The binder, a nanobody, covers a patch of helices and loops on a SnoaL-like domain protein from Vibrio, where acidic side chains lie among nonpolar ones. All structures and effects on binding here are a prediction model's estimates, not measurements.

Target: MTTYRNFVRTLYNAVDAKDTQALAELLHPDVSFVFSNSDPVKGIDSVLAINAQFFTTIHSMSHSFYGIYEDGDDLMCDGQVSYIRLDGTPHKANFATVLRLQDGLIREYRIYADLSGL

Starting binder: QVQLVESGGALVQPGGSLRLSCAASGRAISSLMTRWYRQAPGKEREWVAYIYARYGRTLYEDSVKGRFTISRDDARNTVYLQMNSLKPEDTAVYYCAALDLPNLDVTPYWGQGTQVTVSS

Here is the predicted structure of the unmutated complex.
Amino acid sequence: MTTYRNFVRTLYNAVDAKDTQALAELLHPDVSFVFSNSDPVKGIDSVLAINAQFFTTIHSMSHSFYGIYEDGDDLMCDGQVSYIRLDGTPHKANFATVLRLQDGLIREYRIYADLSGL
Amino acid sequence: QVQLVESGGALVQPGGSLRLSCAASGRAISSLMTRWYRQAPGKEREWVAYIYARYGRTLYEDSVKGRFTISRDDARNTVYLQMNSLKPEDTAVYYCAALDLPNLDVTPYWGQGTQVTVSS
Repeated sequence: MTTYRNFVRTLYNAVDAKDTQALAELLHPDVSFVFSNSDPVKGIDSVLAINAQFFTTIHSMSHSFYGIYEDGDDLMCDGQVSYIRLDGTPHKANFATVLRLQDGLIREYRIYADLSGL
Repeated sequence: QVQLVESGGALVQPGGSLRLSCAASGRAISSLMTRWYRQAPGKEREWVAYIYARYGRTLYEDSVKGRFTISRDDARNTVYLQMNSLKPEDTAVYYCAALDLPNLDVTPYWGQGTQVTVSS
């Protein structure tokens, strides 16, 4: 198993656990985070804050992968995320994530998913 | 709550060395993501060096790479910035900042800053 597959799985293990400390260890100080069509969120503190806020809006989540891909410092994955809402009802969405690494840390973090039904 | 006190700022000649200290209280330094920022006159505050909490990974901004070293002393609850081969461009107020992630409080704590001036 290559290092980049372990990186993607480590990221989503941290996200699924809502572990902002583990997530922080993967982010470059100048990280740029984009969710679908939202404006970019820039800087490690802002990216941690918006993700921590999102974690409070759901009970749980679990990511599964169709594939994990790489090209140099670009890492990509796609799959399905299963949510349990705060009221206990389920929701599923397809997702794709594109990461660009710098110095072994996430410099660009782009997520594509339709969560309008969440 | 976390308090940070910087010290060690001084006037030094180009090519000189200086060590800044950031003493933390309220939390163990090993549970914080600590970093140094600097702000030169007329410029925005910019990051200089990070030391990540869990494994102590260090990261440096390109202009200081090879000249500056961030380190952490858990017993003294202190983070250091060793600055070597100083240049006039390094003149700035240096700030220590820390993020206390275990509390899910992602608002960083800031020190008051310490002045470093590199001039002949």

Numbering runs sequentially along each chain, with no antibody scheme, and residues are the binder's unless marked as the target's. Each candidate is made from the incumbent, the best design so far, and compared with it.

The first candidate combines Gly56 to Asn in CDR2 with Leu99 to Phe in CDR3. In a word, the prediction is: worse. Position 56 makes no lasting contact either way. Phe99 rests against target Asp45 and Leu48, which leucine only grazes, but Met33, Tyr52 and Arg57 each lose a contact, perhaps because the ring shifts the fit.

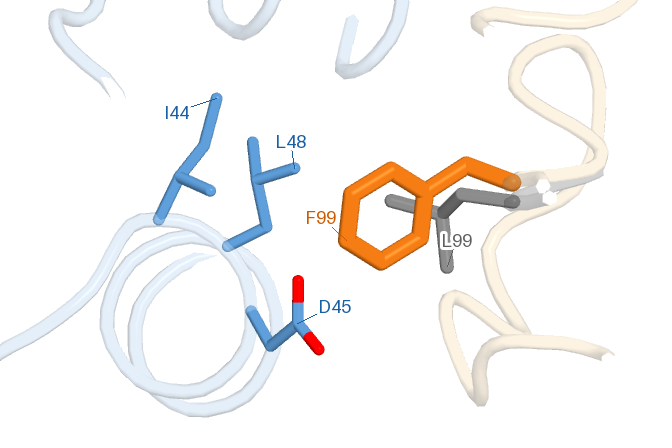
Leu99 to Phe near target Ile44, Asp45 and Leu48, with the old side chain gray, the new orange and target residues blue. Only one of the repeated predictions is pictured each time, with dashes for its possible hydrogen bonds; only those that persist from model to model count as bonds in the text.

Next come Arg57 to Tyr, Leu101 to Phe and Leu104 to Trp. According to the prediction, this variant binds about as well as the incumbent, which stays. Tyr57 trades contact with target Leu105 for a hydrogen bond to the backbone of target Asp103. Phe101 adds target Thr20, and Trp104 reaches as far as target Phe55 and Thr56, yet the broader coverage brings no net benefit.

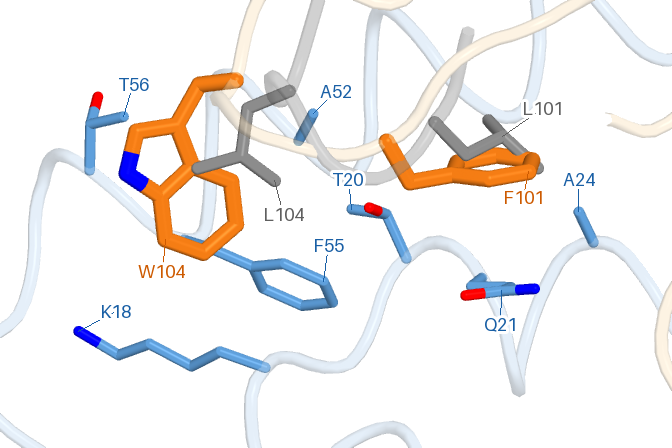
Leu104 to Trp and Leu101 to Phe near target Thr20, Gln21, Phe55 and Thr56.

For Tyr52 to Phe with Arg54 to Tyr, both in CDR2, the model expects binding to fall sharply. The candidate cannot be placed reliably. In the incumbent, Tyr52 hydrogen-bonds to the backbone of target Leu27 and Arg54 forms a salt bridge with target Asp19. Losing the hydroxyl, the charge or both could be responsible.

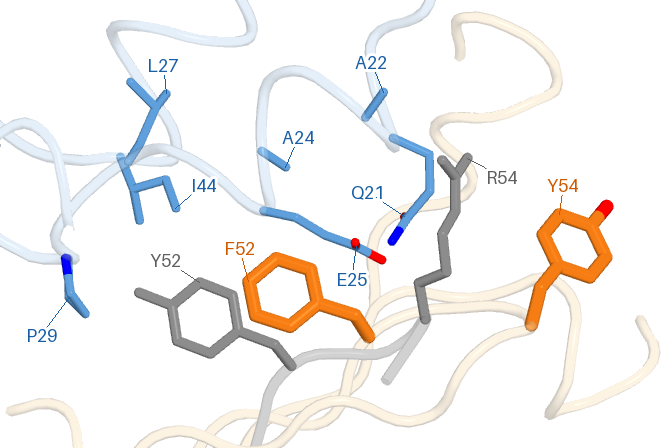
Tyr52 to Phe and Arg54 to Tyr near target Ala24, Glu25 and Leu27.

Leu59 to Tyr in CDR2 is a large predicted loss for binding. Leucine nestles among target Pro29, Asp103 and Leu105. The variant finds no dependable position, suggesting that the ring is too bulky here.

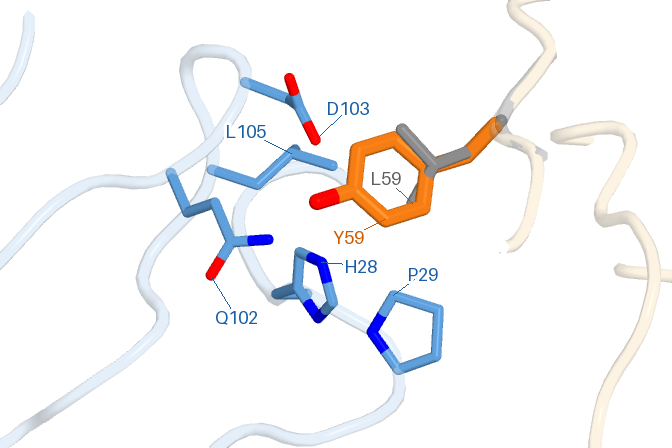
Leu59 to Tyr, overlaid on the earlier pose, near target Pro29, Asp103 and Leu105.

Predicted affinity (Arg35 to Tyr, CDR1): a steep decline from the incumbent. Neutral tyrosine cannot replace arginine's salt bridge with target Asp45, which may be why the docking becomes uncertain.

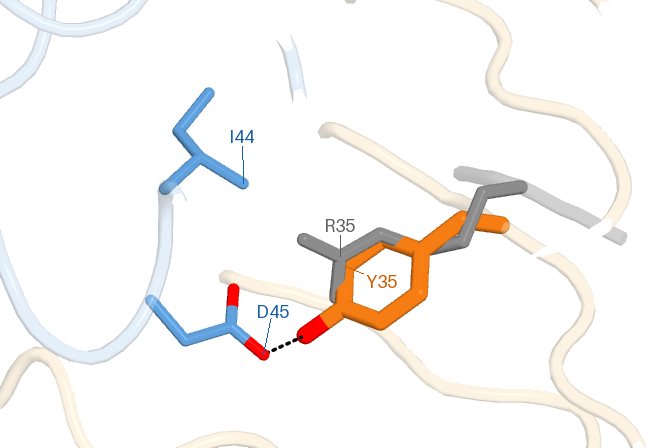
Arg35 to Tyr near target Ile44 and Asp45.

Summed up briefly, the prediction for Tyr52 to Lys is: far worse. Besides making its hydrogen bond, tyrosine lies against target Ala24 and Glu25. No convincing complex emerges with lysine, so a flexible positive chain seems a poor substitute even beside an acid.

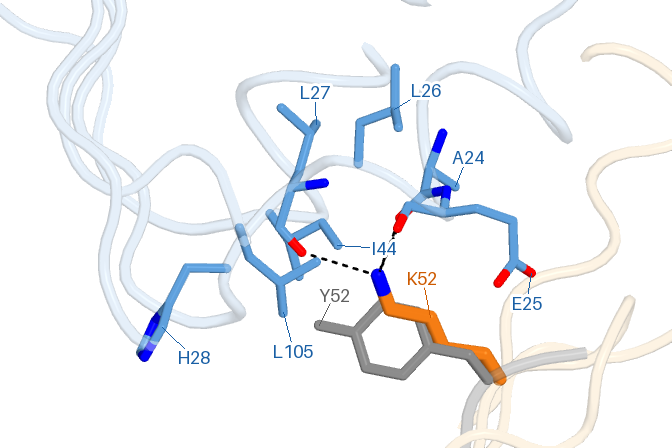
Tyr52 to Lys near target Ala24, Glu25 and Leu27.

Tyr50 to Phe and Leu59 to Val give a variant predicted to bind far worse than the incumbent. Both original CDR2 residues touch target Pro29, and Tyr50 also meets target Ile44. The new placement is unreliable, and the missing hydroxyl cannot be separated from the shorter side chain as a cause.

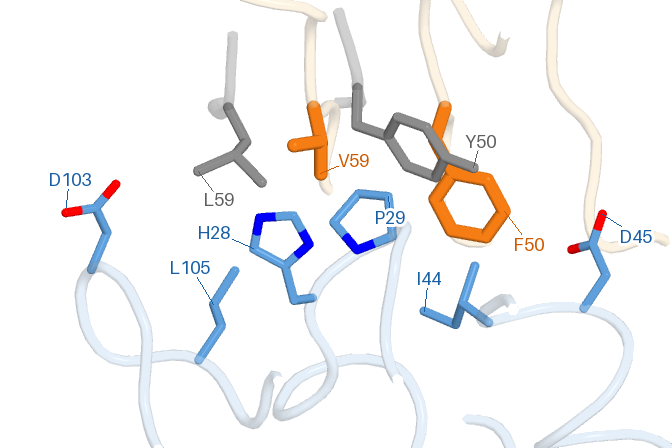
Leu59 to Val and Tyr50 to Phe near target Pro29, Ile44 and Leu105.

For Arg35 to Glu, Arg54 to Ser and Leu59 to Ser, the model expects binding to drop steeply, and it settles on no clear arrangement. Both salt-bridging arginines and a nonpolar side chain go at once, and Glu35 would probably repel target Asp45.

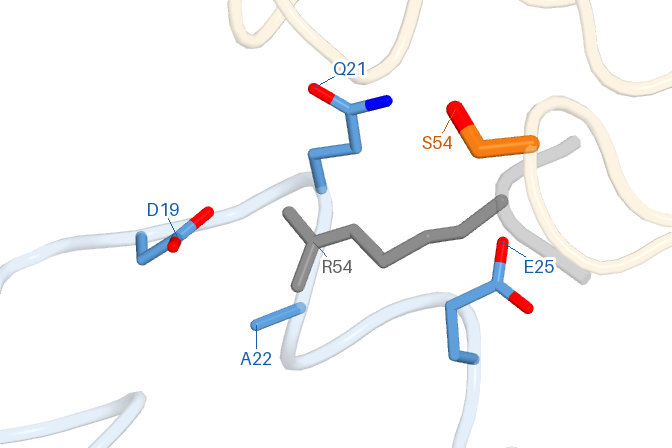
Arg54 to Ser, overlaid on the earlier pose, near target Asp19, Ala22 and Glu25.

Tyr55 to Ser in CDR2 is a predicted gain for binding, and this candidate becomes the incumbent. Tyrosine only brushes target Glu25, whereas serine hydrogen-bonds to it through both backbone and side chain, perhaps because a small residue can approach more closely. Arg57 gains a hydrogen bond to the backbone of target Asp103, while Leu104 leaves target Thr20.

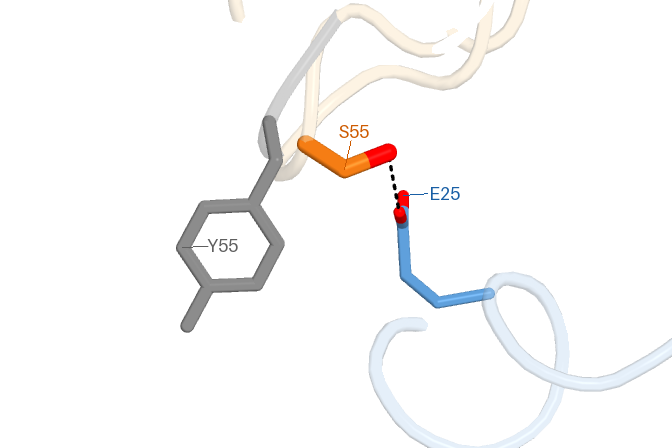
Tyr55 to Ser beside target Glu25.

Predicted affinity (Met33 to Asn, Arg54 to Lys, Leu104 to Phe): a decline from the incumbent. In CDR1, Asn33 gives up methionine's contacts with target Ala24 and Ile44. Lys54 holds target Glu25 but, despite its charge, loses the bridge to target Asp19. Position 104 stays peripheral.

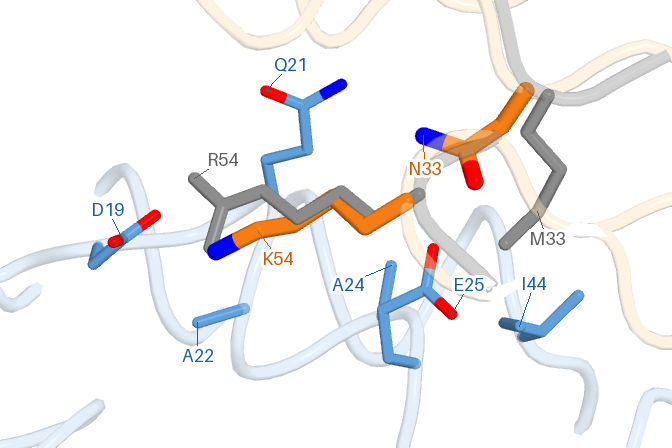
Arg54 to Lys and Met33 to Asn near target Asp19, Glu25 and Ile44.

In a word, the prediction for Leu59 to Ile is neutral, and leucine stays. Isoleucine keeps only the contact with target Pro29, which suggests that an aliphatic residue of this size can manage without the others.

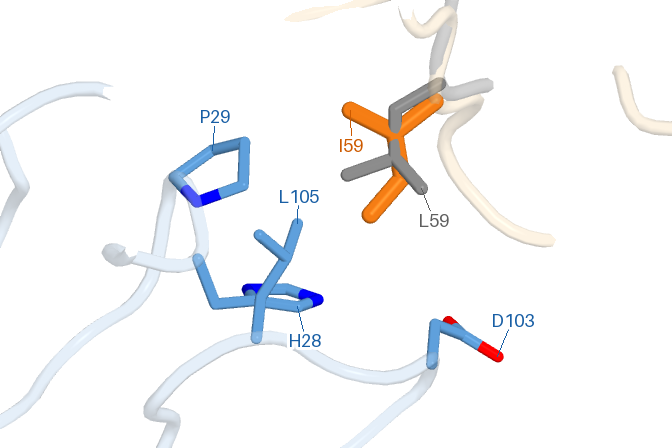
Leu59 to Ile near target Pro29, Asp103 and Leu105.

With Tyr52 to Leu, Arg54 to Pro and Leu59 to Tyr, the candidate is predicted to bind far worse than the incumbent. Its contacts cannot be assigned with confidence. Tyr59 already fares badly alone, and the other mutations remove a hydrogen-bonding ring and a bridging charge.

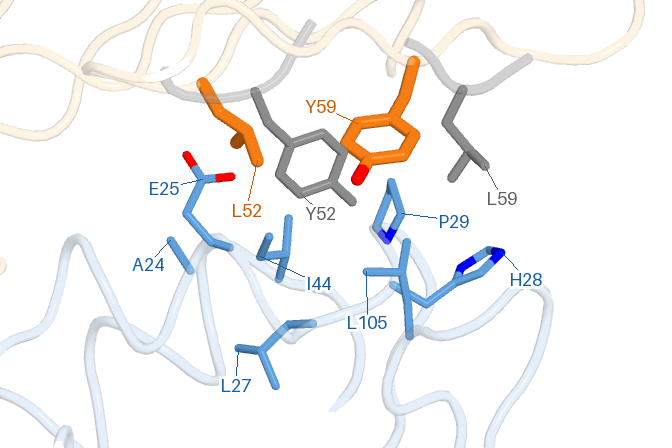
Tyr52 to Leu and Leu59 to Tyr near target Glu25, Leu27 and Pro29.

For Tyr52 to Trp, Arg54 to Gly and Leu104 to Thr, the model expects binding to fall. Trp52 hydrogen-bonds to the target backbone at Ala24 instead of Leu27, Gly54 makes no lasting contact, and Thr104 remains marginal. Ala53 and Ser55 lose their backbone bonds to target Glu25, so CDR2 appears to loosen.

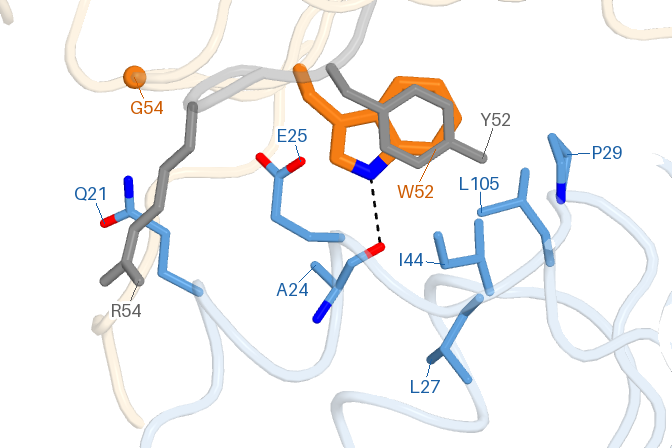
Tyr52 to Trp and Arg54 to Gly near target Ala24, Glu25 and Pro29.

Leu104 to Arg with Pro108 to Leu, both in CDR3, is a predicted gain for binding, and both are carried forward. The contacts do not explain it. Arg104 only skims target Lys18 and Ala52, and Leu108 touches target Asp45 less than proline does.

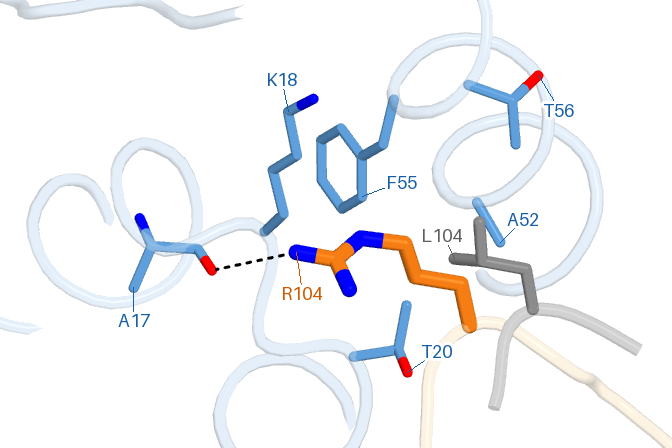
Leu104 to Arg near target Lys18, Ala52 and Thr56.

Predicted affinity (Tyr50 to Trp, Leu99 to Tyr, Pro102 to Thr): a large decline from the incumbent. Trp50 keeps tyrosine's partners, Tyr99 adds target Leu48, and Thr102 grazes target Gln21. Framework Trp47 loses its packing against target Asp30, as does Val106 against target Leu48. Crowding is possible, but these modest shifts hardly account for so large a drop.

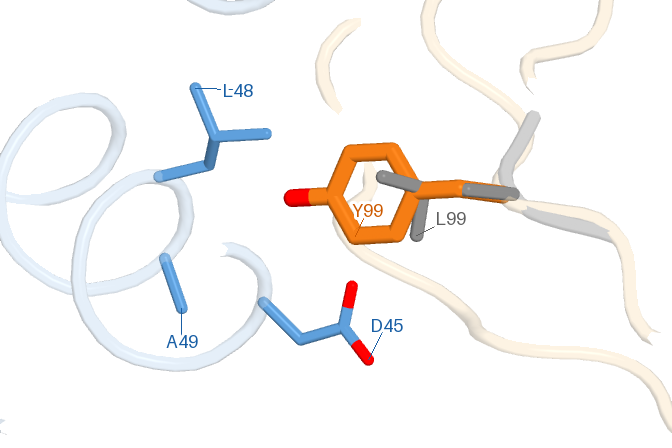
Leu99 to Tyr near target Asp45, Leu48 and Ala49.

The one-word forecast for Tyr50 to Met with Leu101 to Ser is: worse. Met50 keeps target Pro29 but loses target Ile44, and Leu99 leaves target Asp45. Ser101 makes backbone hydrogen bonds with target Thr20 and Gln21, apparently too little to compensate.

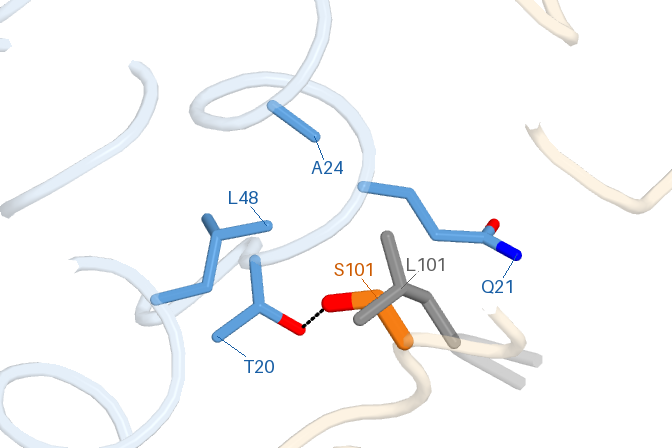
Leu101 to Ser near target Thr20, Gln21 and Ala24.

Met33 to Asp, Asn103 to Gly and Arg104 to Leu give a variant predicted to bind better than the incumbent, which it replaces. Gly103 makes a backbone hydrogen bond to target Thr20, which asparagine scarcely reaches, and Leu104 settles against target Phe55 and Thr56. Leucine does not sit this way in earlier incumbents, so glycine's flexibility may help it. Asp33 brings a like charge close to target Glu25, and Ala53 loses its bond there, so that mutation may be a cost the others outweigh.

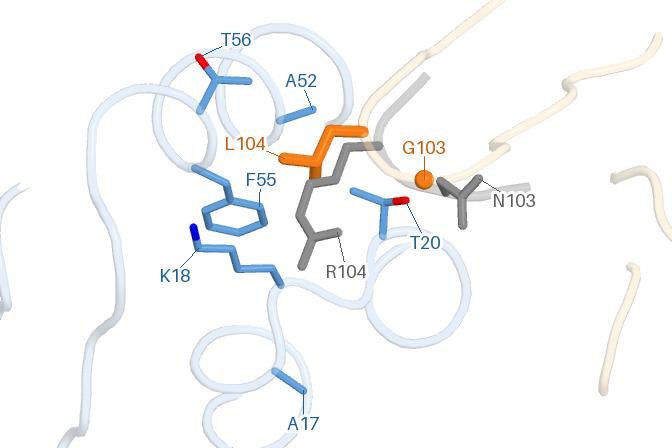
Arg104 to Leu and Asn103 to Gly near target Thr20, Phe55 and Thr56.

For Tyr52 to Asp, Arg54 to Tyr and Gly103 to Ser, the model expects binding to fall sharply, and it offers no trustworthy placement. CDR2 loses a positive charge and gains a negative one, a likely mismatch with target Asp19 and Glu25. Serine may also restrict CDR3.

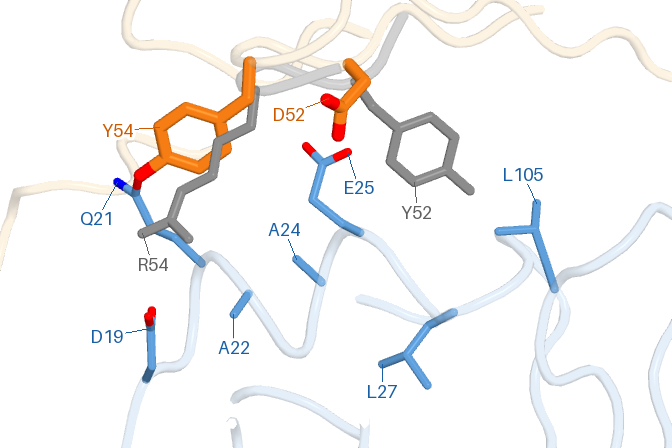
Tyr52 to Asp and Arg54 to Tyr, overlaid on the earlier pose, near target Asp19, Glu25 and Leu27.

Arg54 to Tyr with Ser55 to Asp is a large predicted loss for binding. Tyr54 merely leans on target Glu25, without arginine's salt bridge or backbone hydrogen bond. Asp55 loses serine's bonds to that same glutamate, plausibly through repulsion.

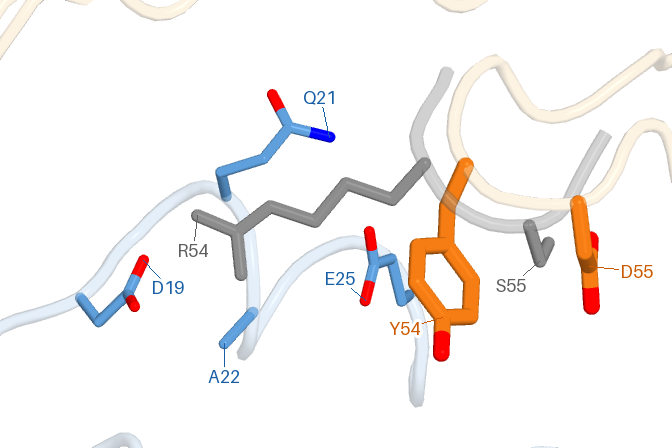
Arg54 to Tyr and Ser55 to Asp near target Asp19 and Glu25.

The best design overall carries Met33 to Asp, Tyr55 to Ser, Asn103 to Gly and Pro108 to Leu, with position 104 back at leucine. It is predicted to bind far better than the start, and its interface is modelled with confidence.

Final binder: QVQLVESGGALVQPGGSLRLSCAASGRAISSLDTRWYRQAPGKEREWVAYIYARSGRTLYEDSVKGRFTISRDDARNTVYLQMNSLKPEDTAVYYCAALDLPGLDVTLYWGQGTQVTVSS

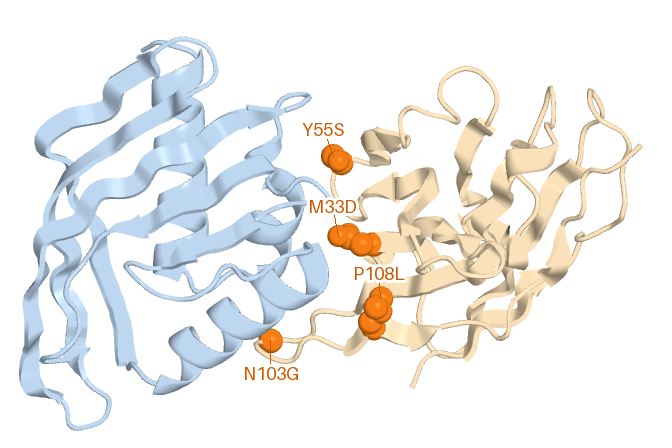
The whole final complex, target pale blue and binder pale orange, with side chains that differ from the start as orange spheres.

The predictions favor a binder that complements this target's acids: Arg35 for target Asp45, Arg54 for target Asp19, and a small hydrogen-bonding serine at 55 for target Glu25. Single mutations support the choices at 35 and 55. Arg54 only changes in company, though every candidate lacking it ranks lower.

Around target Ala24, Pro29 and Ile44, they favor tyrosines at 50 and 52 and leucine or isoleucine at 59, with the evidence for 50 coming only from combinations. Trp47 meets target Pro29 and Asp30 but is never varied. CDR3 appears more tolerant, and does best with Gly103, Leu104 and Leu108, although their separate contributions are unresolved.

The predictions argue against removing the salt bridges, placing a bulky ring at 59 or lysine at 52 and, less directly, adding acids at 35, 52 or 55. Enlarging CDR3 side chains to aromatics adds contacts, but yields no predicted gain in any combination tried.